# Side-chain swaps in an antibody Fv modelled against a phosphopantetheine-binding protein

The target, a phosphopantetheine-binding protein from Streptomycetaceae, is represented by this sequence: MDRITERILTILQDKFSLDGELTATTAFSDLDLDSLVLLELSVILEREFGARVPEDEMAEAGSVAGLAALISARTAAV

The starting antibody Fv has these heavy and light variable domains: VH: EVQLEESGPELVRPGTSVKISCKASGYSFPVQYIGWVKQRPGHGFEWIGDINLNAGSTTNNEKFRGKAILTADTSSSTAYMQLSSLTSEDSAVYFCARENIHISGPAYWGQGTSVTVSS VL: DIVLTQAAFSNPVTLGASASISCRSSKSLLLDNGKIALYWYLQKPGQSPQLLIYQVSNRFSGAPDRFSGSGSGTDFTLRISRVEAEDVGVYYCAQSEKLPLTFGGGTKLEIK

Antibody residues carry the prefix H: or L: for the heavy or light chain, and target residues carry none. Numbering is sequential along each chain. Every complex described here is a computed model, and every binding outcome is a prediction rather than a measurement.

The site joins three stretches of the target. Near the N-terminus, Met1 and Asp2 lead into a helix bearing Arg3, Ile4, Glu6 and Arg7. Another helix ends in Arg47, Glu48 and Phe49, followed by Gly50. Near the C-terminus, helical Ser72, Thr75 and Ala76 precede a tail containing Val78.

In the starting model, CDR-H1 and CDR-H2 gather around Glu48, and H:Asp50 forms a salt bridge with Arg3. CDR-H3 reaches Arg3, Ile4 and the C-terminal stretch, while the light chain touches Met1, Glu6 and Val78. Each mutant is built on and compared with the best design so far, called the template.

## 1. H:Ser57Thr

The swap H:Ser57Thr, in CDR-H2, greatly improves predicted binding. Serine hydrogen-bonds to Glu48, and threonine keeps that bond while also packing against the glutamate. Elsewhere, H:Tyr33 gains packing against Arg7, and H:Glu99 forms a salt bridge with the same arginine.

Threonine retains the hydroxyl that suits a carboxylate and adds a methyl group, so the gain plausibly reflects a snugger fit with no loss of polar contact. The new contacts with Arg7 may contribute too. This mutant becomes the template.

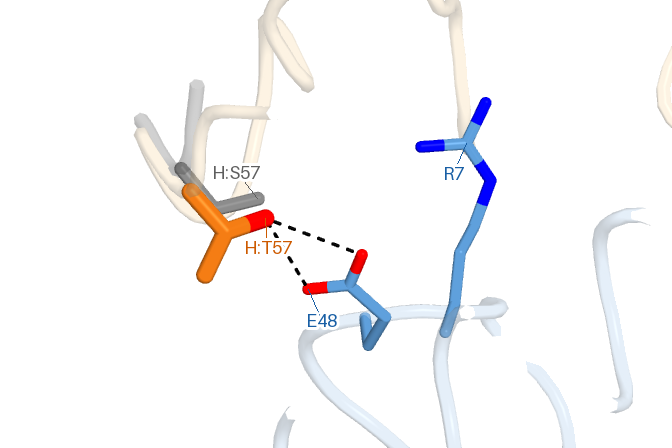
H:Ser57Thr is shown with target Arg7 and Glu48, the old side chain in gray, the new one in orange and the target's residues in blue. Each close-up shows one of several predicted models, with close polar atoms joined by dashes; the description keeps to bonds found in a majority of the models.

## 2. H:Thr57Lys

With H:Thr57Lys at the same position, predicted affinity is far lower. Threonine both bonds to and packs against Glu48, whereas the lysine mutant yields no reliable binding arrangement, so its contacts cannot be described. Lysine could in principle pair with a glutamate, but it is long and flexible, and the site also carries several arginines. The position seems to suit a short hydroxyl side chain, and H:Thr57 stays.

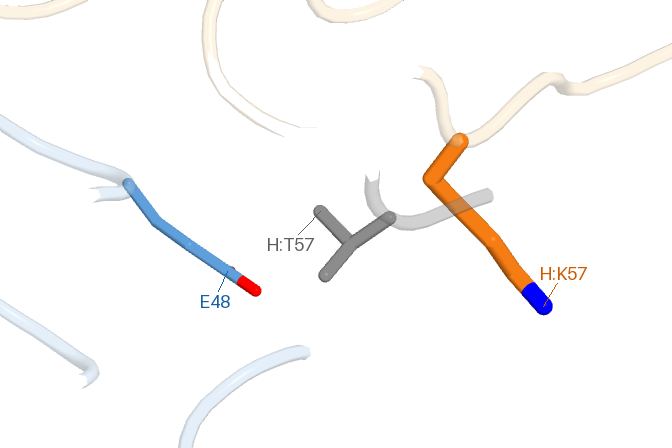
H:Thr57Lys is shown with target Glu48.

## 3. L:Phe60Leu

The mutant L:Phe60Leu, in CDR-L2, comes out far behind in the prediction. Although the phenylalanine lies against Val78 in the starting model, it has no consistent target contact in the template, and neither does leucine. H:Ser104 loses its hydrogen bond to the Arg3 backbone, while L:Leu31 gains packing against Met1. The ring may support the neighbouring loops, but these contacts do not clearly explain so large a drop. The template keeps phenylalanine.

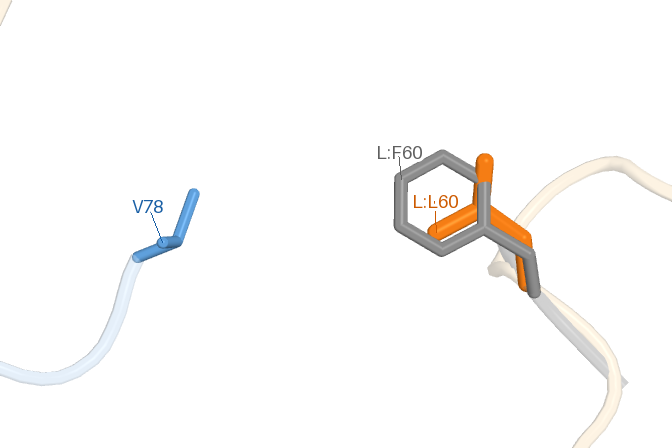
L:Phe60Leu is shown with target Val78.

## 4. H:Val31Arg

In CDR-H1, H:Val31Arg is predicted to impair binding severely. Valine packs against Glu48 and Phe49. Arginine keeps the Phe49 contact but trades Glu48 for Thr75, forming no salt bridge. H:Tyr33 and H:Asn52 now pack against Glu48, while hydrogen bonds disappear between H:Tyr33 and the Glu48 backbone, H:Thr59 and Arg3, and H:His102 and Ser72.

A compact nonpolar side chain probably fits beside Phe49 better than a long one whose charge finds no partner. Valine is retained.

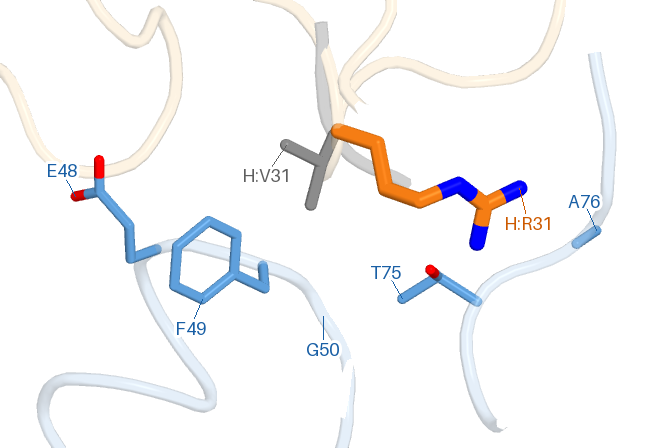
H:Val31Arg is shown with target Glu48, Phe49, Gly50, Thr75 and Ala76.

## 5. H:Tyr33Arg

Predicted binding is sharply reduced by H:Tyr33Arg, also in CDR-H1. Tyrosine links two target helices, packing against Arg7 and hydrogen-bonding to both the side chain and the backbone of Glu48. With arginine, the model cannot place the antibody on the target with confidence. The swap removes an aromatic surface suited to lying against Arg7 and probably puts like charges close together. The template is unchanged.

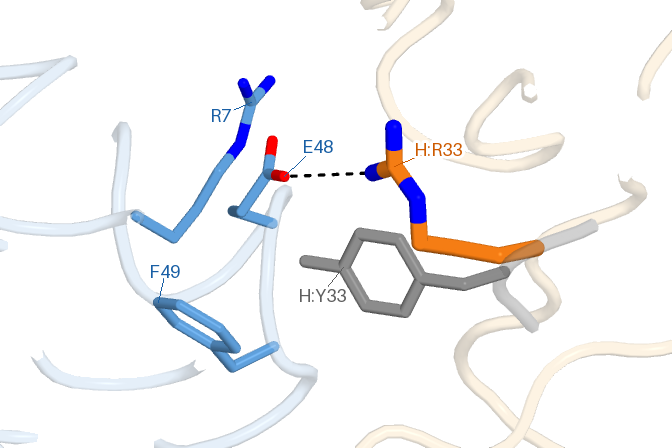
H:Tyr33Arg is shown with target Arg7, Glu48 and Phe49.

## 6. L:Ile36Thr

The CDR-L1 swap L:Ile36Thr is predicted to improve binding. Neither residue makes a consistent target contact, but L:Leu31, in the same loop, gains packing against Met1 and Asp2. The smaller, more polar threonine may let the loop settle against the target's N-terminus, an effect that would be indirect.

The hydrogen bonds lost with H:Val31Arg are lost here as well, which suggests that they are dispensable and do not by themselves explain that earlier drop. This mutant becomes the template, now carrying H:Ser57Thr + L:Ile36Thr.

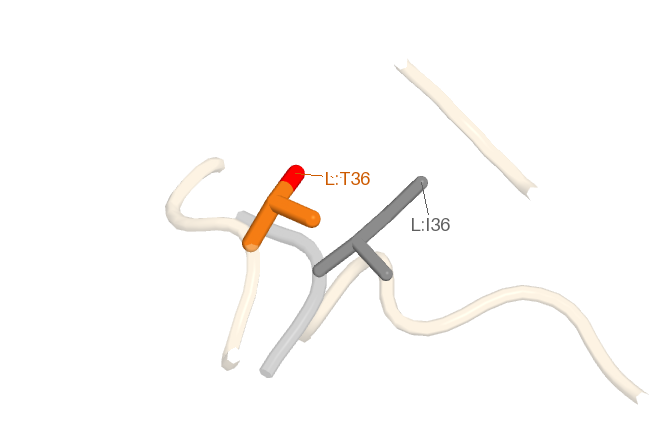
L:Ile36Thr is shown, with no target residue near enough to be drawn.

## 7. H:Tyr33His

H:Tyr33His leaves predicted affinity far below that of the template. The tyrosine here packs against Arg7 and hydrogen-bonds to Glu48, while the histidine mutant has no dependable modelled complex. Histidine is aromatic and can form hydrogen bonds, but it is shorter and offers a smaller ring. Taken with the arginine result, this suggests that the position needs the particular reach of tyrosine, with a ring for Arg7 and a hydroxyl for Glu48. Tyrosine stays.

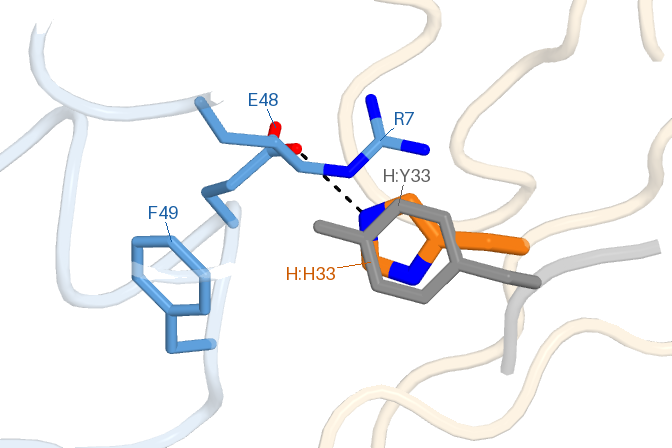
H:Tyr33His is shown with target Arg7, Glu48 and Phe49.

## 8. H:Gly105Asn

Predicted binding is essentially unchanged by H:Gly105Asn, in CDR-H3. Neither glycine nor asparagine engages the target in a sustained way, and no other contacts shift. The loop appears to have room for this side chain without offering it a partner. The swap is not carried forward.

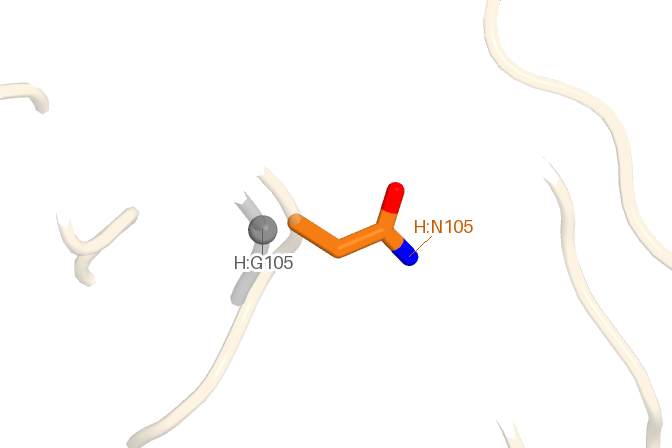
H:Gly105Asn is shown, with no target residue close enough to appear.

## 9. H:Asn52Asp

The CDR-H2 mutant H:Asn52Asp falls well behind the template in the prediction, a large loss. Asparagine hydrogen-bonds to the Glu48 backbone, whereas aspartate gives no trustworthy arrangement of the complex. The two residues are nearly the same shape, which points to chemistry as the cause. Aspartate lacks the amide group that can donate a hydrogen bond to a backbone carbonyl, and it brings negative charge close to Glu48. Asparagine is kept.

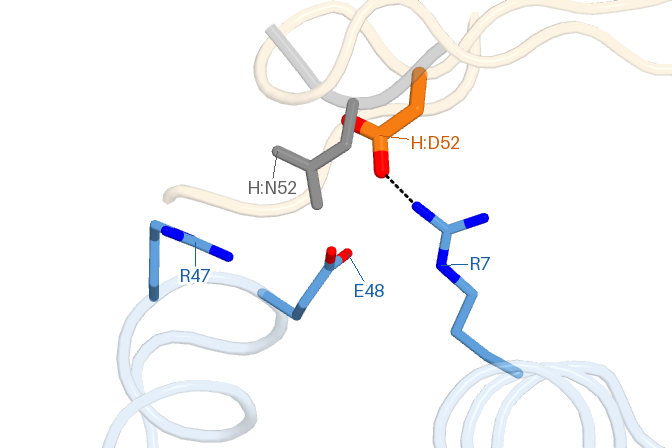
H:Asn52Asp is shown with target Arg7, Arg47 and Glu48.

## 10. H:Phe29Gly

H:Phe29Gly, in CDR-H1, comes out about level with the template in the prediction. Phenylalanine only grazes Val78, and glycine makes no lasting contact. H:Pro30 gains packing against Gly50, H:His102 packs against Ala77, and H:Tyr33 recovers its bond to the Glu48 backbone. Either the ring contributes little to the modelled interface or these adjustments offset its removal. The template keeps phenylalanine.

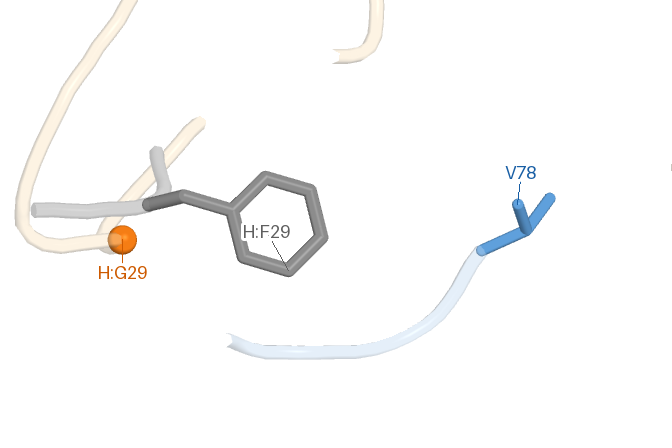
H:Phe29Gly is shown with target Val78.

## 11. H:Tyr33Arg

Made on the template that includes L:Ile36Thr, H:Tyr33Arg again lowers predicted affinity by a wide margin. Tyrosine's packing against Arg7 and hydrogen bond to Glu48 give way to a complex that cannot be modelled reliably. The light-chain swap therefore does not rescue arginine, consistent with a local need for tyrosine, which remains in place.

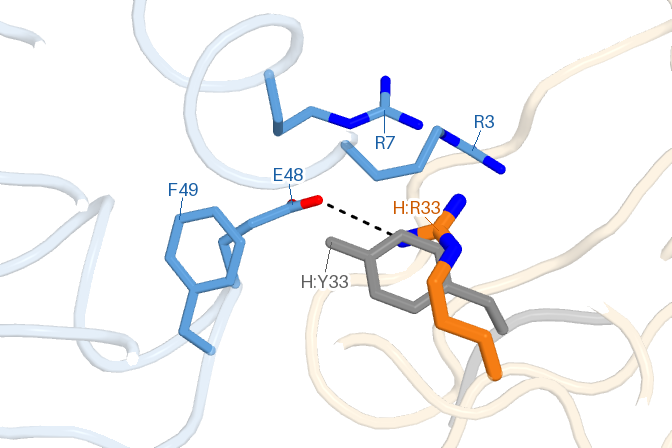
H:Tyr33Arg is shown with target Arg3, Arg7, Glu48 and Phe49.

## 12. H:Ser104Phe

In CDR-H3, H:Ser104Phe strongly reduces predicted binding. Serine and phenylalanine both pack against Arg3, and the only other change is the return of the bond between H:Tyr33 and the Glu48 backbone. The contacts thus leave the loss unexplained. One possibility is that the large ring crowds the start of the target's first helix, where serine fits easily. Serine is retained.

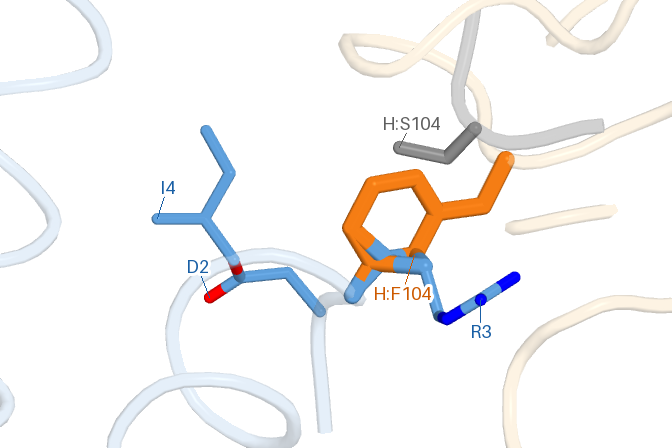
H:Ser104Phe is shown with target Asp2, Arg3 and Ile4.

## 13. H:Ser28Thr

The swap H:Ser28Thr, in CDR-H1, makes no appreciable difference to predicted affinity. Neither side chain has a persistent contact with the target. The same exchange is favourable at H:57, but here the extra methyl group apparently has no target surface to meet. The template stays as it is.

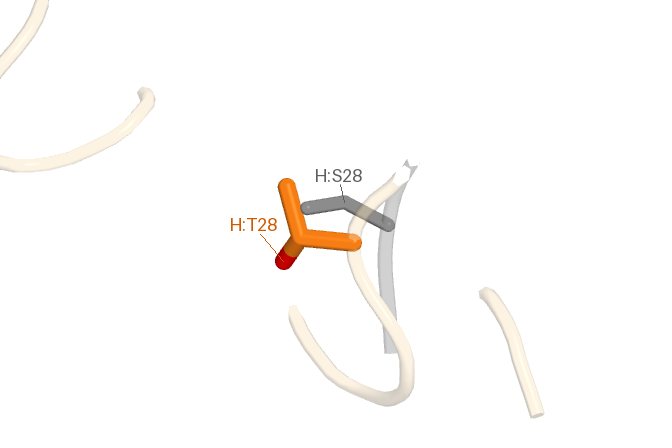
H:Ser28Thr is shown, with no target residue within drawing range.

## 14. L:Leu99Ser

L:Leu99Ser, in CDR-L3, is predicted to impair binding greatly. Leucine packs against Arg3 and Glu6, and serine replaces that packing with a hydrogen bond to Glu6. L:Leu31 also leaves Met1 and Asp2, and L:Glu97 loses a hydrogen bond to the Met1 backbone, although H:Tyr33 regains its bond to the Glu48 backbone.

Arginine and glutamate have nonpolar stems beneath their charged tips. Leucine probably covers these stems and steadies the light chain on the N-terminus, a role the new hydrogen bond does not fill. Leucine stays.

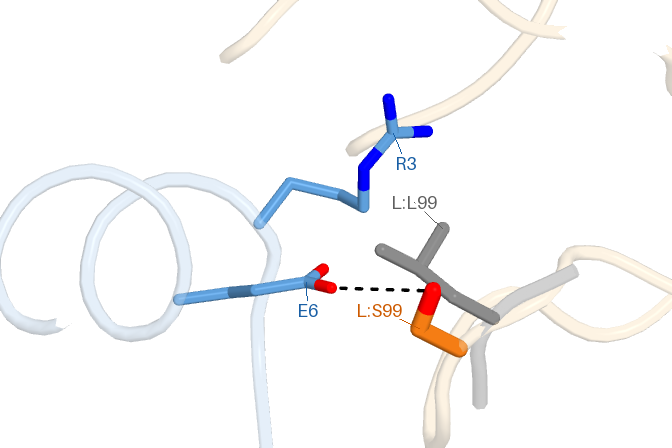
L:Leu99Ser is shown with target Arg3 and Glu6.

## 15. H:Asn52Ser

With H:Asn52Ser, predicted binding is reduced. The hydrogen bond from asparagine to the Glu48 backbone dwindles to a glancing contact, and nearby H:Asn54 loses its bond to the Arg47 backbone. H:Tyr33 picks up the Glu48 backbone, but the mutant still trails.

Serine seems too short to hold CDR-H2 against the end of this helix. Its smaller penalty compared with aspartate fits the idea that both lose the amide while only aspartate adds an unfavourable charge. The template keeps asparagine.

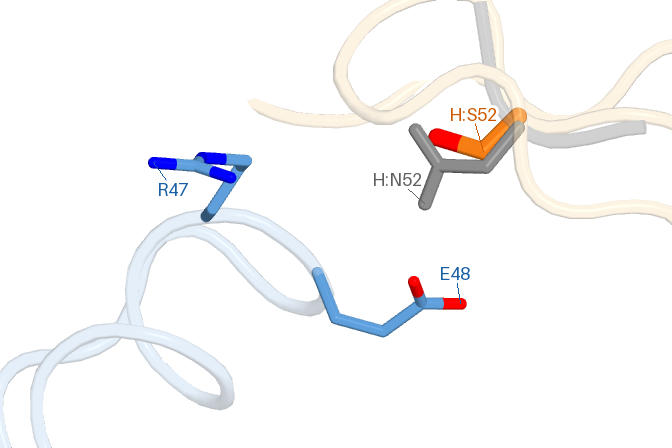
H:Asn52Ser is shown with target Arg47 and Glu48.

## 16. L:Ser96Trp

Predicted affinity is much lower for L:Ser96Trp, in CDR-L3. Serine lightly brushes Met1 and Arg3, while tryptophan packs against Arg3. At the same time, L:Leu99 loses Arg3 and L:Leu31 loses Asp2. The bond from H:Tyr33 to the Glu48 backbone reappears, as in several other mutants that bring no benefit. The bulky indole probably gains its contact by displacing better-fitting neighbours, and serine is kept.

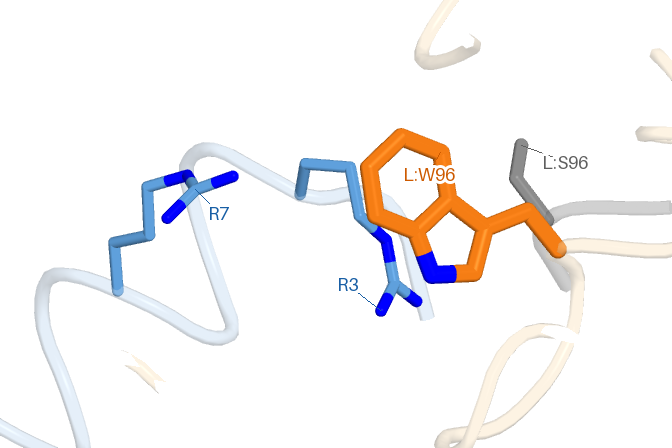
L:Ser96Trp is shown with target Arg3 and Arg7.

## 17. H:Asp50Glu

The CDR-H2 mutant H:Asp50Glu comes out behind in the prediction. Aspartate and glutamate both form salt bridges with Arg3 and Arg7, and H:Tyr33 once more gains the Glu48 backbone. No lost contact accounts for the result. The extra methylene may worsen the geometry of the salt bridges or add flexibility that must be restrained on binding. Aspartate remains.

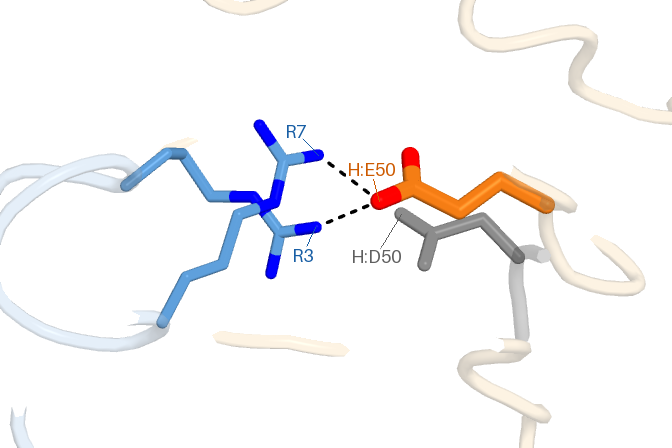
H:Asp50Glu is shown with target Arg3 and Arg7.

## The best design and the preferences of the site

The best design overall is H:Ser57Thr + L:Ile36Thr. Its predicted binding is far better than that of the starting Fv, although its interface is modelled with only moderate confidence.

Its sequence is: VH: EVQLEESGPELVRPGTSVKISCKASGYSFPVQYIGWVKQRPGHGFEWIGDINLNAGTTTNNEKFRGKAILTADTSSSTAYMQLSSLTSEDSAVYFCARENIHISGPAYWGQGTSVTVSS VL: DIVLTQAAFSNPVTLGASASISCRSSKSLLLDNGKTALYWYLQKPGQSPQLLIYQVSNRFSGAPDRFSGSGSGTDFTLRISRVEAEDVGVYYCAQSEKLPLTFGGGTKLEIK

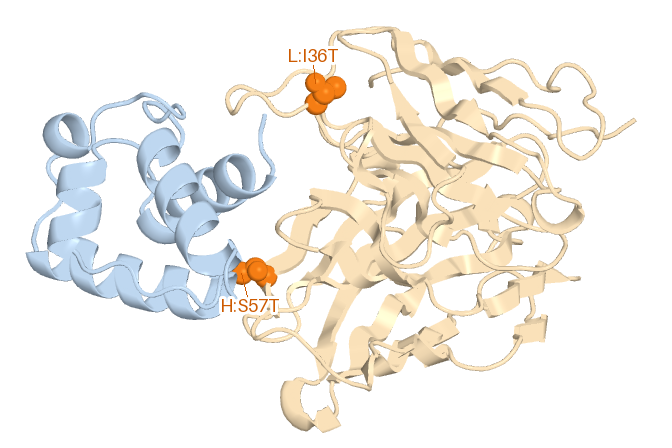
The whole final complex is shown with the target in pale blue, the antibody in pale orange and the side chains of H:Ser57Thr + L:Ile36Thr as orange spheres.

Around Glu48, the predictions favour closely fitted, uncharged side chains: threonine at H:57 to bond and pack, asparagine at H:52 to reach the backbone, and compact valine at H:31 beside Phe49. Tyrosine at H:33 connects this patch to Arg7, and neither arginine nor histidine substitutes for it.

At Arg3 and Arg7, the predictions favour the short carboxylate of H:Asp50, joined at Arg7 by H:Glu99. They also favour nonpolar cover from L:Leu99 over Arg3 and Glu6, with small residues at H:104 and L:96. Threonine at L:36 and phenylalanine at L:60 are preferred despite lacking steady target contacts.

Other modelled contacts are not tested by any swap. H:Asn54 and H:Ala55 meet Arg47, H:Ile101 packs against Ile4 and Phe49, and H:His102 lies along Ser72, Thr75 and Ala76. L:Leu31, L:Asn33 and L:Glu97 hold the N-terminus. The swaps tried at H:28, H:29 and H:105 change little.

The predictions argue against long cationic side chains at H:31, H:33 and H:57, negative charge or a shorter side chain at H:52, and large rings next to Arg3. They also disfavour a longer acid at H:50 and trading the packing of L:Leu99 for a hydrogen bond.